# Side-chain swaps in a nanobody designed against virulence-associated protein 2

The target is virulence-associated protein 2 from Helicobacter typhlonius, possibly a single domain of it.

Target sequence: MKFGKTDNKRLKSIAFDLDTKALQEHYTKGDWHNAYNDIAAFLGKQHFTLSQGSVYDSTTKFSDRELGFLIETMSEELTWLPHCVKSIRGL

Starting nanobody, numbered sequentially along the chain: QVQLQESGGGLVQPGGSLRLSCAASGTIANSLYLGWYRQAPGKERELVASIFINGVTIYAESVEGRFTISRDNVKNTLYLQMNSLKPEDTAMYYCRDRTTNSWGQGTQVTVSS

This is the structural model for those sequences.
Amino acid sequence: MKFGKTDNKRLKSIAFDLDTKALQEHYTKGDWHNAYNDIAAFLGKQHFTLSQGSVYDSTTKFSDRELGFLIETMSEELTWLPHCVKSIRGL
Amino acid sequence: QVQLQESGGGLVQPGGSLRLSCAASGTIANSLYLGWYRQAPGKERELVASIFINGVTIYAESVEGRFTISRDNVKNTLYLQMNSLKPEDTAMYYCRDRTTNSWGQGTQVTVSS
Repeated sequence: MKFGKTDNKRLKSIAFDLDTKALQEHYTKGDWHNAYNDIAAFLGKQHFTLSQGSVYDSTTKFSDRELGFLIETMSEELTWLPHCVKSIRGL
Repeated sequence: QVQLQESGGGLVQPGGSLRLSCAASGTIANSLYLGWYRQAPGKERELVASIFINGVTIYAESVEGRFTISRDNVKNTLYLQMNSLKPEDTAMYYCRDRTTNSWGQGTQVTVSS
């Protein structure tokens, strides 16, 4: 058994599904369709790229700690997001 | 700023279950994001599970299918139900509202035979 192991880092995927009714209520930065662009811009700076639909794949490896802080930061910067997600999946 | 206090940890055999509680000193109904984190000796603190204000949940891959996060906005309490526990789940567990600048004392979970 190994002891003192550091973070396990792996490529991550994040899939989002947004509630358009909630977006119309909570997204206040103009046209609510732009919410998808805000997600893409945030995740792009964090080395995630859109692969299809609402799925983003990382190009670098992340630990579970780093993913947790990324989601915290995204929720703080995109304050509408925690109201508007129908599902979010790590893959 | 809400104060959070963890409880419910303990010693359990592999395959066992525990339910952690996180009692808040005030309302959590407006908390955008709540989470459970854990820290094992010699490791950095890691996300275990989180729940958004709208009820959507996120799990670390290592615990998905075994752990369930939930919140009770009436009791102002966050829960973590931990099933099928493994020795690698041994850690100090912390609940967190992201508006908190510090970590509390946590609650120890020890999984060993």

Every structure and binding outcome here comes from prediction, and none from measurement.

## CDR1 and CDR2 around the target's Pro82 and Val85

Step 1 makes three swaps in the binder, Tyr33 to Val, Ile53 to Gly and Asn54 to Ser, and scores far below the starting design. Originally, Tyr33 in CDR1 lies against the target's Glu72, while Ile53 in CDR2 covers its Pro82 and His83. Asn54 touches the same His83 and hydrogen bonds to the target backbone at Pro82 and Val85. All three replacements are smaller, but the variant has no reliable pose, so the loss cannot be traced to one of them.

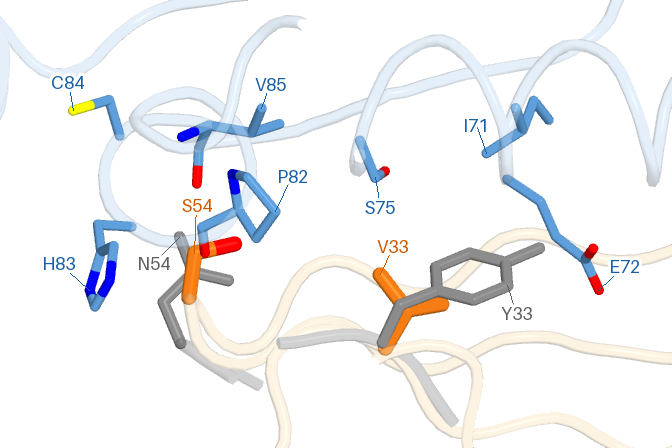
Asn54 to Ser and Tyr33 to Val are laid onto the earlier pose near the target's Glu72, Pro82, His83 and Val85, with old side chains gray, new ones orange and target residues blue. Each close-up shows one of several predicted models, with close polar atoms joined by dashes; the text follows the consensus of the predictions, so the two can differ.

Step 2 combines Leu32 to Asn, Val56 to Asn and Thr99 to Ser, and predicted binding is much weaker. In the starting design, Leu32 rests on the target's Thr79, Pro82 and His83, and Val56 on its Val85 and Lys86. The binder's Thr99, in CDR3, has no lasting contact. Two nonpolar contact residues turn polar at once, and without a dependable model their effects cannot be separated.

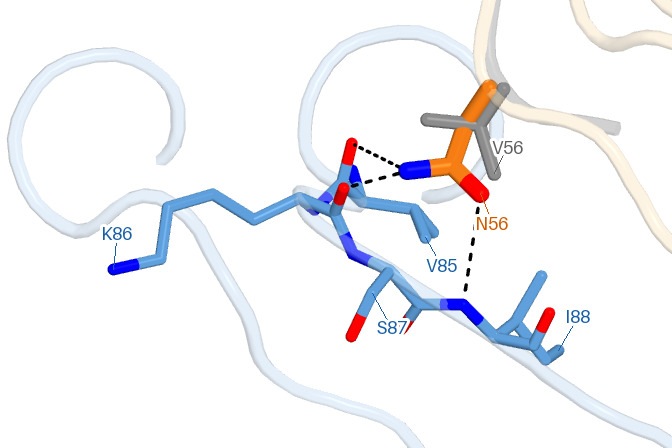
Val56 to Asn is shown with the target's Val85, Lys86, Ser87 and Ile88.

Step 3 tests Asn54 to Gln alone, which is predicted to destabilize the complex severely. Gln keeps the amide but carries it one carbon farther out. No trustworthy pose emerges, suggesting that the hydrogen bonding to the target backbone around Val85 depends on reach as well as chemistry.

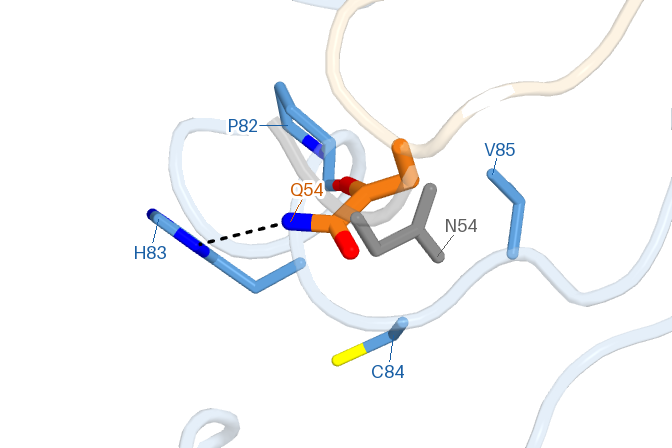
Asn54 to Gln is shown with the target's Pro82, His83, Cys84 and Val85.

With Val56 to Glu, step 4 is expected to give a far weaker binder. Val offers a compact nonpolar surface to the target's Val85 and Lys86, at the start of a strand. Glu might seem a natural partner for that lysine, but the variant finds no settled pose. Losing close packing and placing a charge beside the target's Val85 may both be costly.

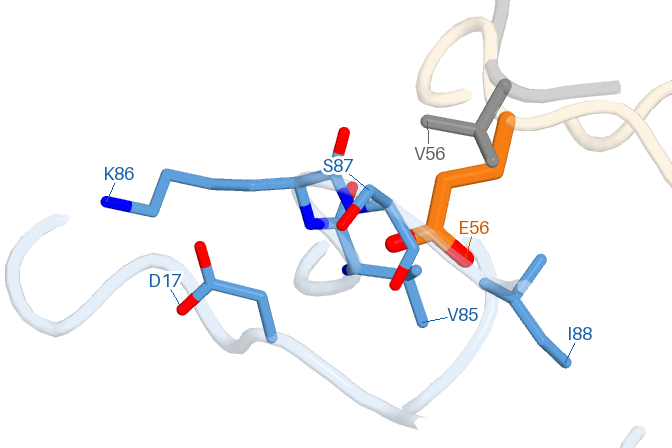
Val56 to Glu is laid onto the earlier pose near the target's Val85, Lys86 and Ile88.

Step 5, Asn54 to Phe, also scores well below the running best, still the starting design. The ring is bulky and cannot make a side-chain hydrogen bond to the target backbone. The pose is uncertain, but as with Gln, the result points to a site that needs a short polar residue.

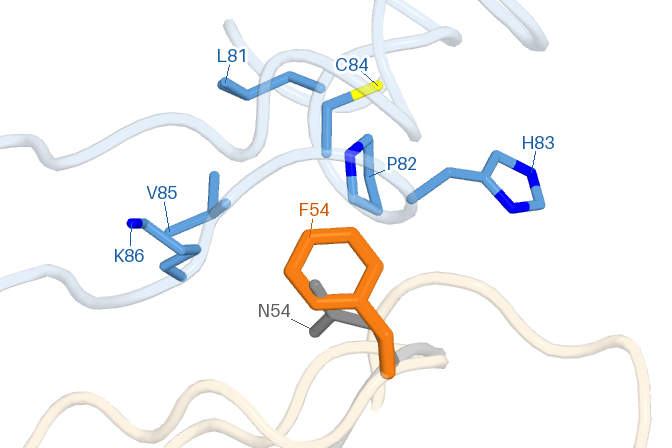
Asn54 to Phe is laid onto the earlier pose near the target's Pro82, His83 and Val85.

Step 6 changes Ile53 to Glu, and predicted binding falls sharply. Ile lies over the rings of the target's Pro82 and His83, whereas the variant cannot be placed with confidence. A carboxylate is probably a poor substitute for that hydrocarbon surface, since it is costly to pull out of water.

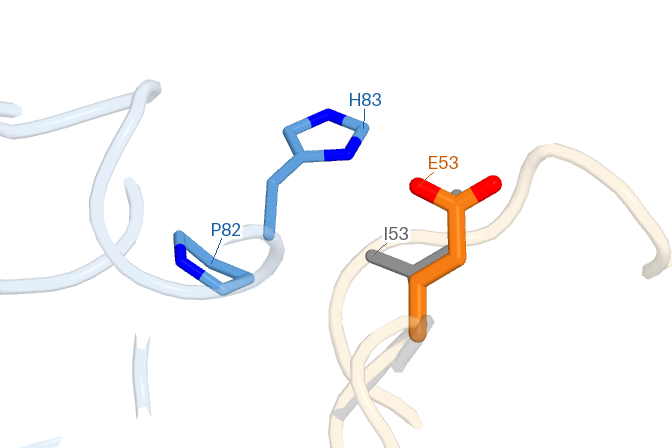
Ile53 to Glu is laid onto the earlier pose beside the target's Pro82 and His83.

## Between the target's helix and strand

Step 7 brings together Leu32 to Asn, Ile58 to Trp and Thr100 to Ser. It scores above the starting design and becomes the running best. In CDR2, Ile58 reaches only the target's Ile88, but Trp spans Leu67 and Ile71 on a helix and Ile88, Arg89 and Gly90 on a strand. Asn32 retains only the contact with the target's Pro82, and binder position 100 stays unengaged. In the framework, Tyr37 gains packing against the target's Glu72, and Glu61 forms a salt bridge with its Lys12 while nearing the like-charged Asp64.

The broad indole contact is the likeliest source of the gain, though no swap is isolated here. Asn32 is evidently tolerated in this setting, which shifts suspicion for step 2 toward Asn56.

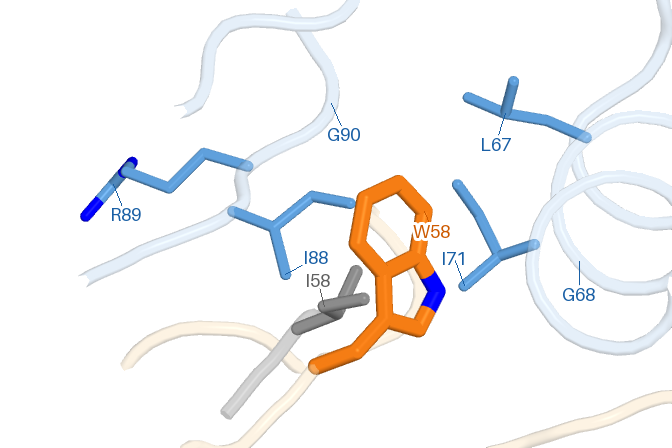
Ile58 to Trp is shown with the target's Leu67, Ile71, Ile88, Arg89 and Gly90.

Step 8, Ser50 to Lys, is predicted to stabilize the complex and is carried forward. Ser50 in CDR2 has no steady partner, and Lys only grazes the target's Ser75. Elsewhere, the binder's Leu47 meets the target's Glu72 as Tyr33 leaves it, and the backbone of the binder's Arg45 loses a hydrogen bond to the target's Arg65. These contacts do not clearly explain the gain, although a positive charge may suit a helix bearing Glu72 and Glu76.

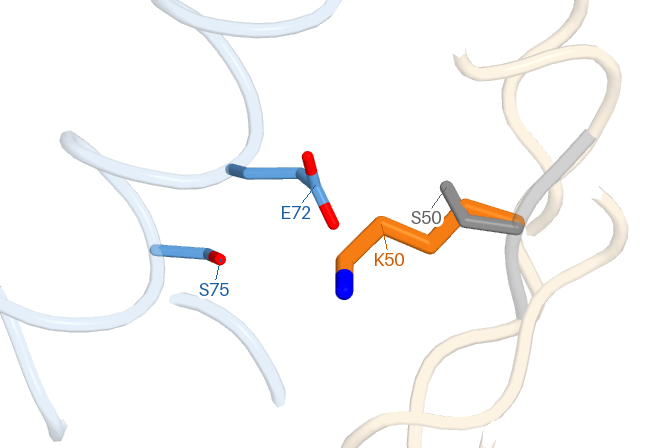
Ser50 to Lys is shown with the target's Glu72 and Ser75.

In step 9, Lys50 to Tyr, Phe52 to Leu and Val56 to Ile together make predicted binding far weaker. In the running best, Phe52 sits among the target's Ser75, Pro82, Val85 and Ile88, and Val56 runs along its Val85, Lys86 and Ser87. The swaps remove a charge, replace a central ring and enlarge a small contact residue. No reliable pose shows which matters most.

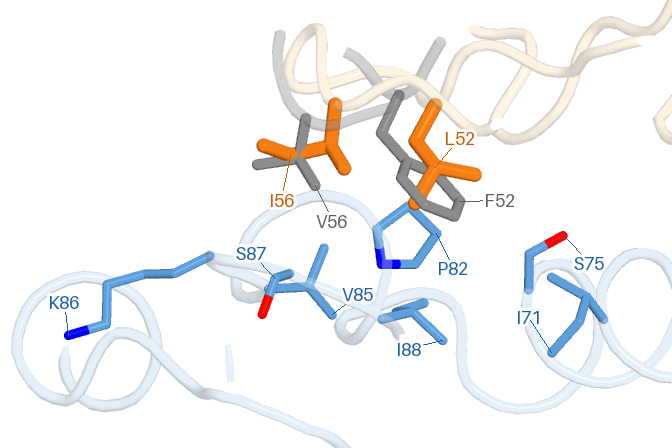
Phe52 to Leu and Val56 to Ile are shown with the target's Ser75, Pro82, Val85, Lys86 and Ile88.

Step 10 introduces Phe52 to Ala, Asn54 to Thr and Val56 to Ser, and a much weaker binder is expected. Ala and Ser offer less nonpolar surface to the target's Val85 and its neighbors, and Thr lacks the amide suited to bonding with that backbone. Any of the three could account for the unresolved pose.

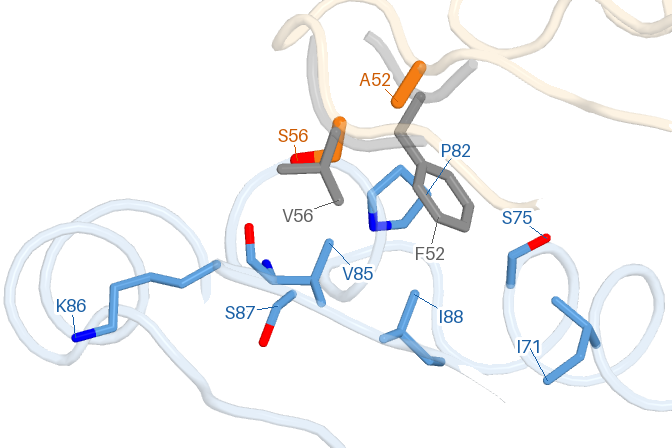
Val56 to Ser and Phe52 to Ala are laid onto the earlier pose near the target's Pro82, Val85, Lys86 and Ile88.

Step 11 pairs Asn54 to Leu with Thr57 to Phe and Arg98 to Thr, scoring far below the running best. Beforehand, Thr57 just brushes the target's Ile88, and Arg98 in CDR3 forms salt bridges with its Glu72 and Glu76. The variant's placement is unreliable. Leu resembles Asn in size but lacks its polar group, so the earlier single swaps at position 54 make it a plausible, unproven cause.

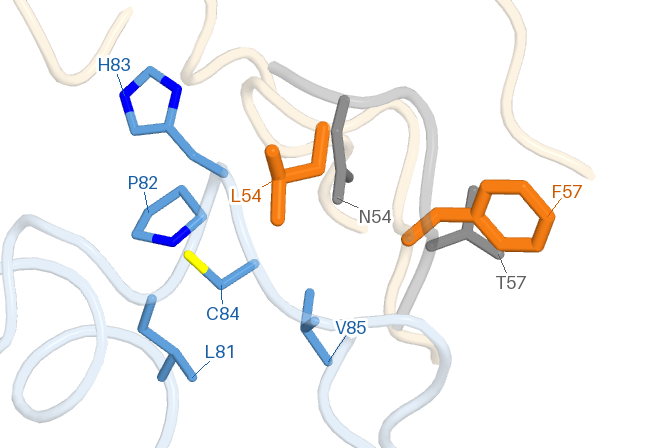
Asn54 to Leu and Thr57 to Phe are laid onto the earlier pose, with the target's Pro82, His83 and Val85 drawn.

## CDR1 and CDR2 near the target's Ser75 and Ile88

Step 12 swaps Tyr33 to Thr, giving stronger predicted binding and a new running best. Tyr33 by now leans on the target's Ser75, while Thr contacts its Pro82 instead. The smaller side chain may let CDR1 settle more comfortably against the proline. Val is similar in shape, so the loss in step 1 may owe more to the accompanying CDR2 swaps.

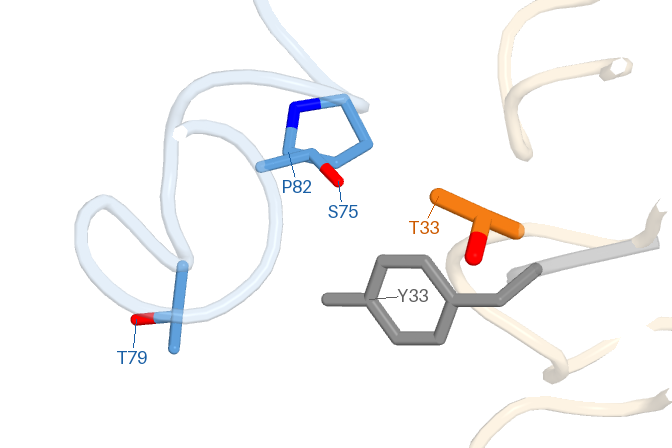
Tyr33 to Thr is shown with the target's Ser75, Thr79 and Pro82.

Step 13, Trp58 to Leu, is predicted to destabilize the complex greatly. Leu still touches the target's Ile71, Ile88 and Arg89 but misses Leu67 and Gly90. This single swap suggests that nonpolar character alone is insufficient and that the site rewards the breadth of the indole, in line with step 7.

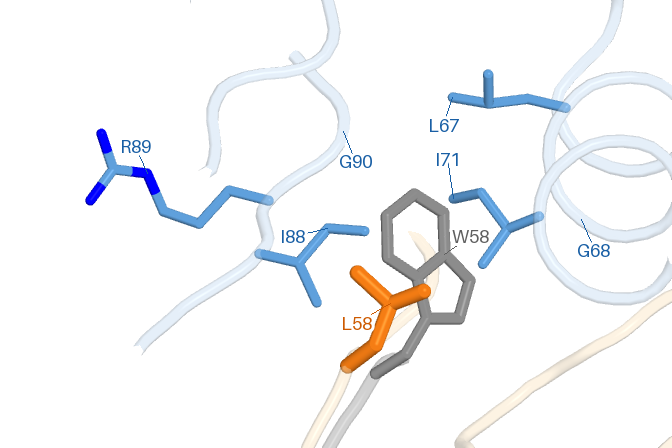
Trp58 to Leu is shown with the target's Leu67, Ile71, Ile88, Arg89 and Gly90.

Step 14 repeats Asn54 to Phe on the current running best, and again it scores far lower. Asn54 here touches the target's His83 and hydrogen bonds to the backbone at Pro82 and Val85, while the Phe variant has no credible pose. The gains elsewhere apparently do not make this anchor dispensable.

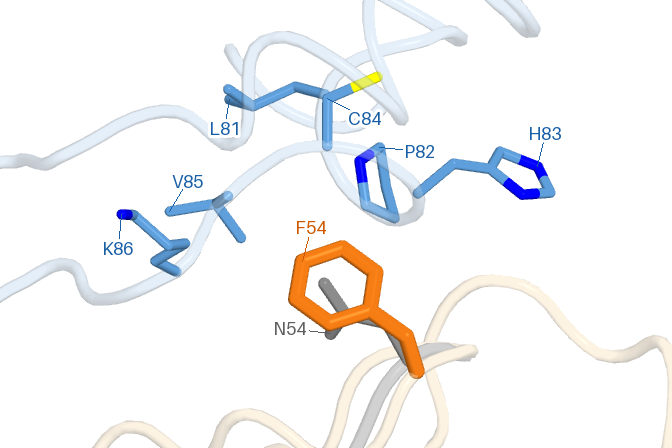
Asn54 to Phe is laid onto the preceding design's pose near the target's Pro82, His83 and Val85.

## CDR3 and the target's acidic helix

Step 15 combines Thr33 to Gln, Trp58 to Leu and Arg98 to Tyr, with far weaker predicted binding. Gln33 keeps the contact with the target's Pro82, but Leu58 reaches only its Ile71 and Ile88. Tyr98 lies against the target's Glu76, giving up the arginine's salt bridge there and its contact with Glu72. Since Leu58 alone causes a large drop, little can be concluded about the other two swaps.

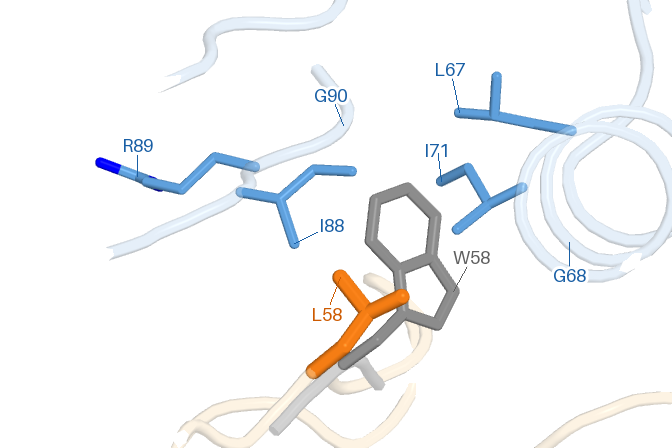
Trp58 to Leu is shown with the target's Leu67, Gly68, Ile71 and Ile88.

Step 16 changes Arg98 to Ser, which is expected to make a stronger binder and is kept. Ser still touches the target's Glu76 but loses the salt bridge and the contact with Glu72. Meanwhile, the binder's Lys50 and Arg96 each gain a salt bridge to that Glu76. Removing a long, competing cation may let these two pair with it more effectively. Thr and Tyr also remove the charge, but both were tested only alongside other likely harmful swaps.

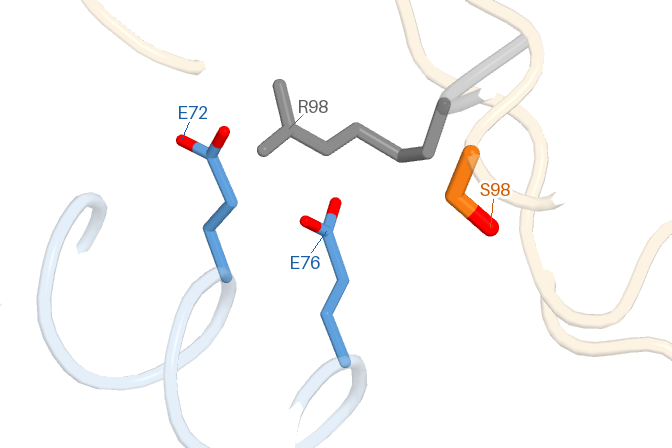
Arg98 to Ser is shown with the target's Glu72 and Glu76.

## The whole interface

The design from step 16 is the best overall and scores far above the start, with a confidently predicted interface. It carries Leu32 to Asn, Tyr33 to Thr, Ser50 to Lys, Ile58 to Trp, Arg98 to Ser and Thr100 to Ser.

Final sequence: QVQLQESGGGLVQPGGSLRLSCAASGTIANSNTLGWYRQAPGKERELVAKIFINGVTWYAESVEGRFTISRDNVKNTLYLQMNSLKPEDTAMYYCRDSTSNSWGQGTQVTVSS

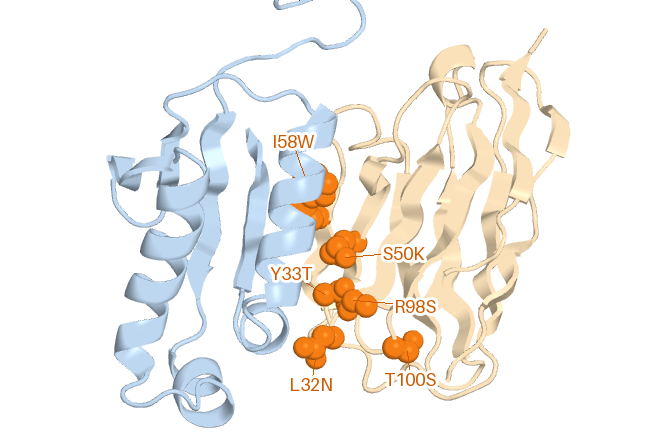
The whole final complex is shown with the target pale blue, the binder pale orange and side chains that differ from the start as orange spheres.

Around the target's Pro82, His83 and Val85, the predictions favor a closely fitted CDR2, with Asn54 bonding to the backbone and nonpolar Ile53 and Val56 beside it. Phe52 is central to this patch, though never tested alone. In CDR1, compact Thr33 is preferred to Tyr, and Asn32 is accommodated, finally hydrogen bonding to the target's His83 and the backbone of Thr79.

Across the target's Leu67, Ile71 and Ile88, the predictions favor a broad aromatic residue, Trp58. Its Glu72 and Glu76 are best served by the binder's Lys50 and Arg96, with framework Tyr37 hydrogen bonding to Glu72 and a small Ser at position 98. The changes to avoid in the binder are a longer or nonpolar residue at 54, an acidic one at 53 or 56, and a smaller aliphatic one in place of Trp58.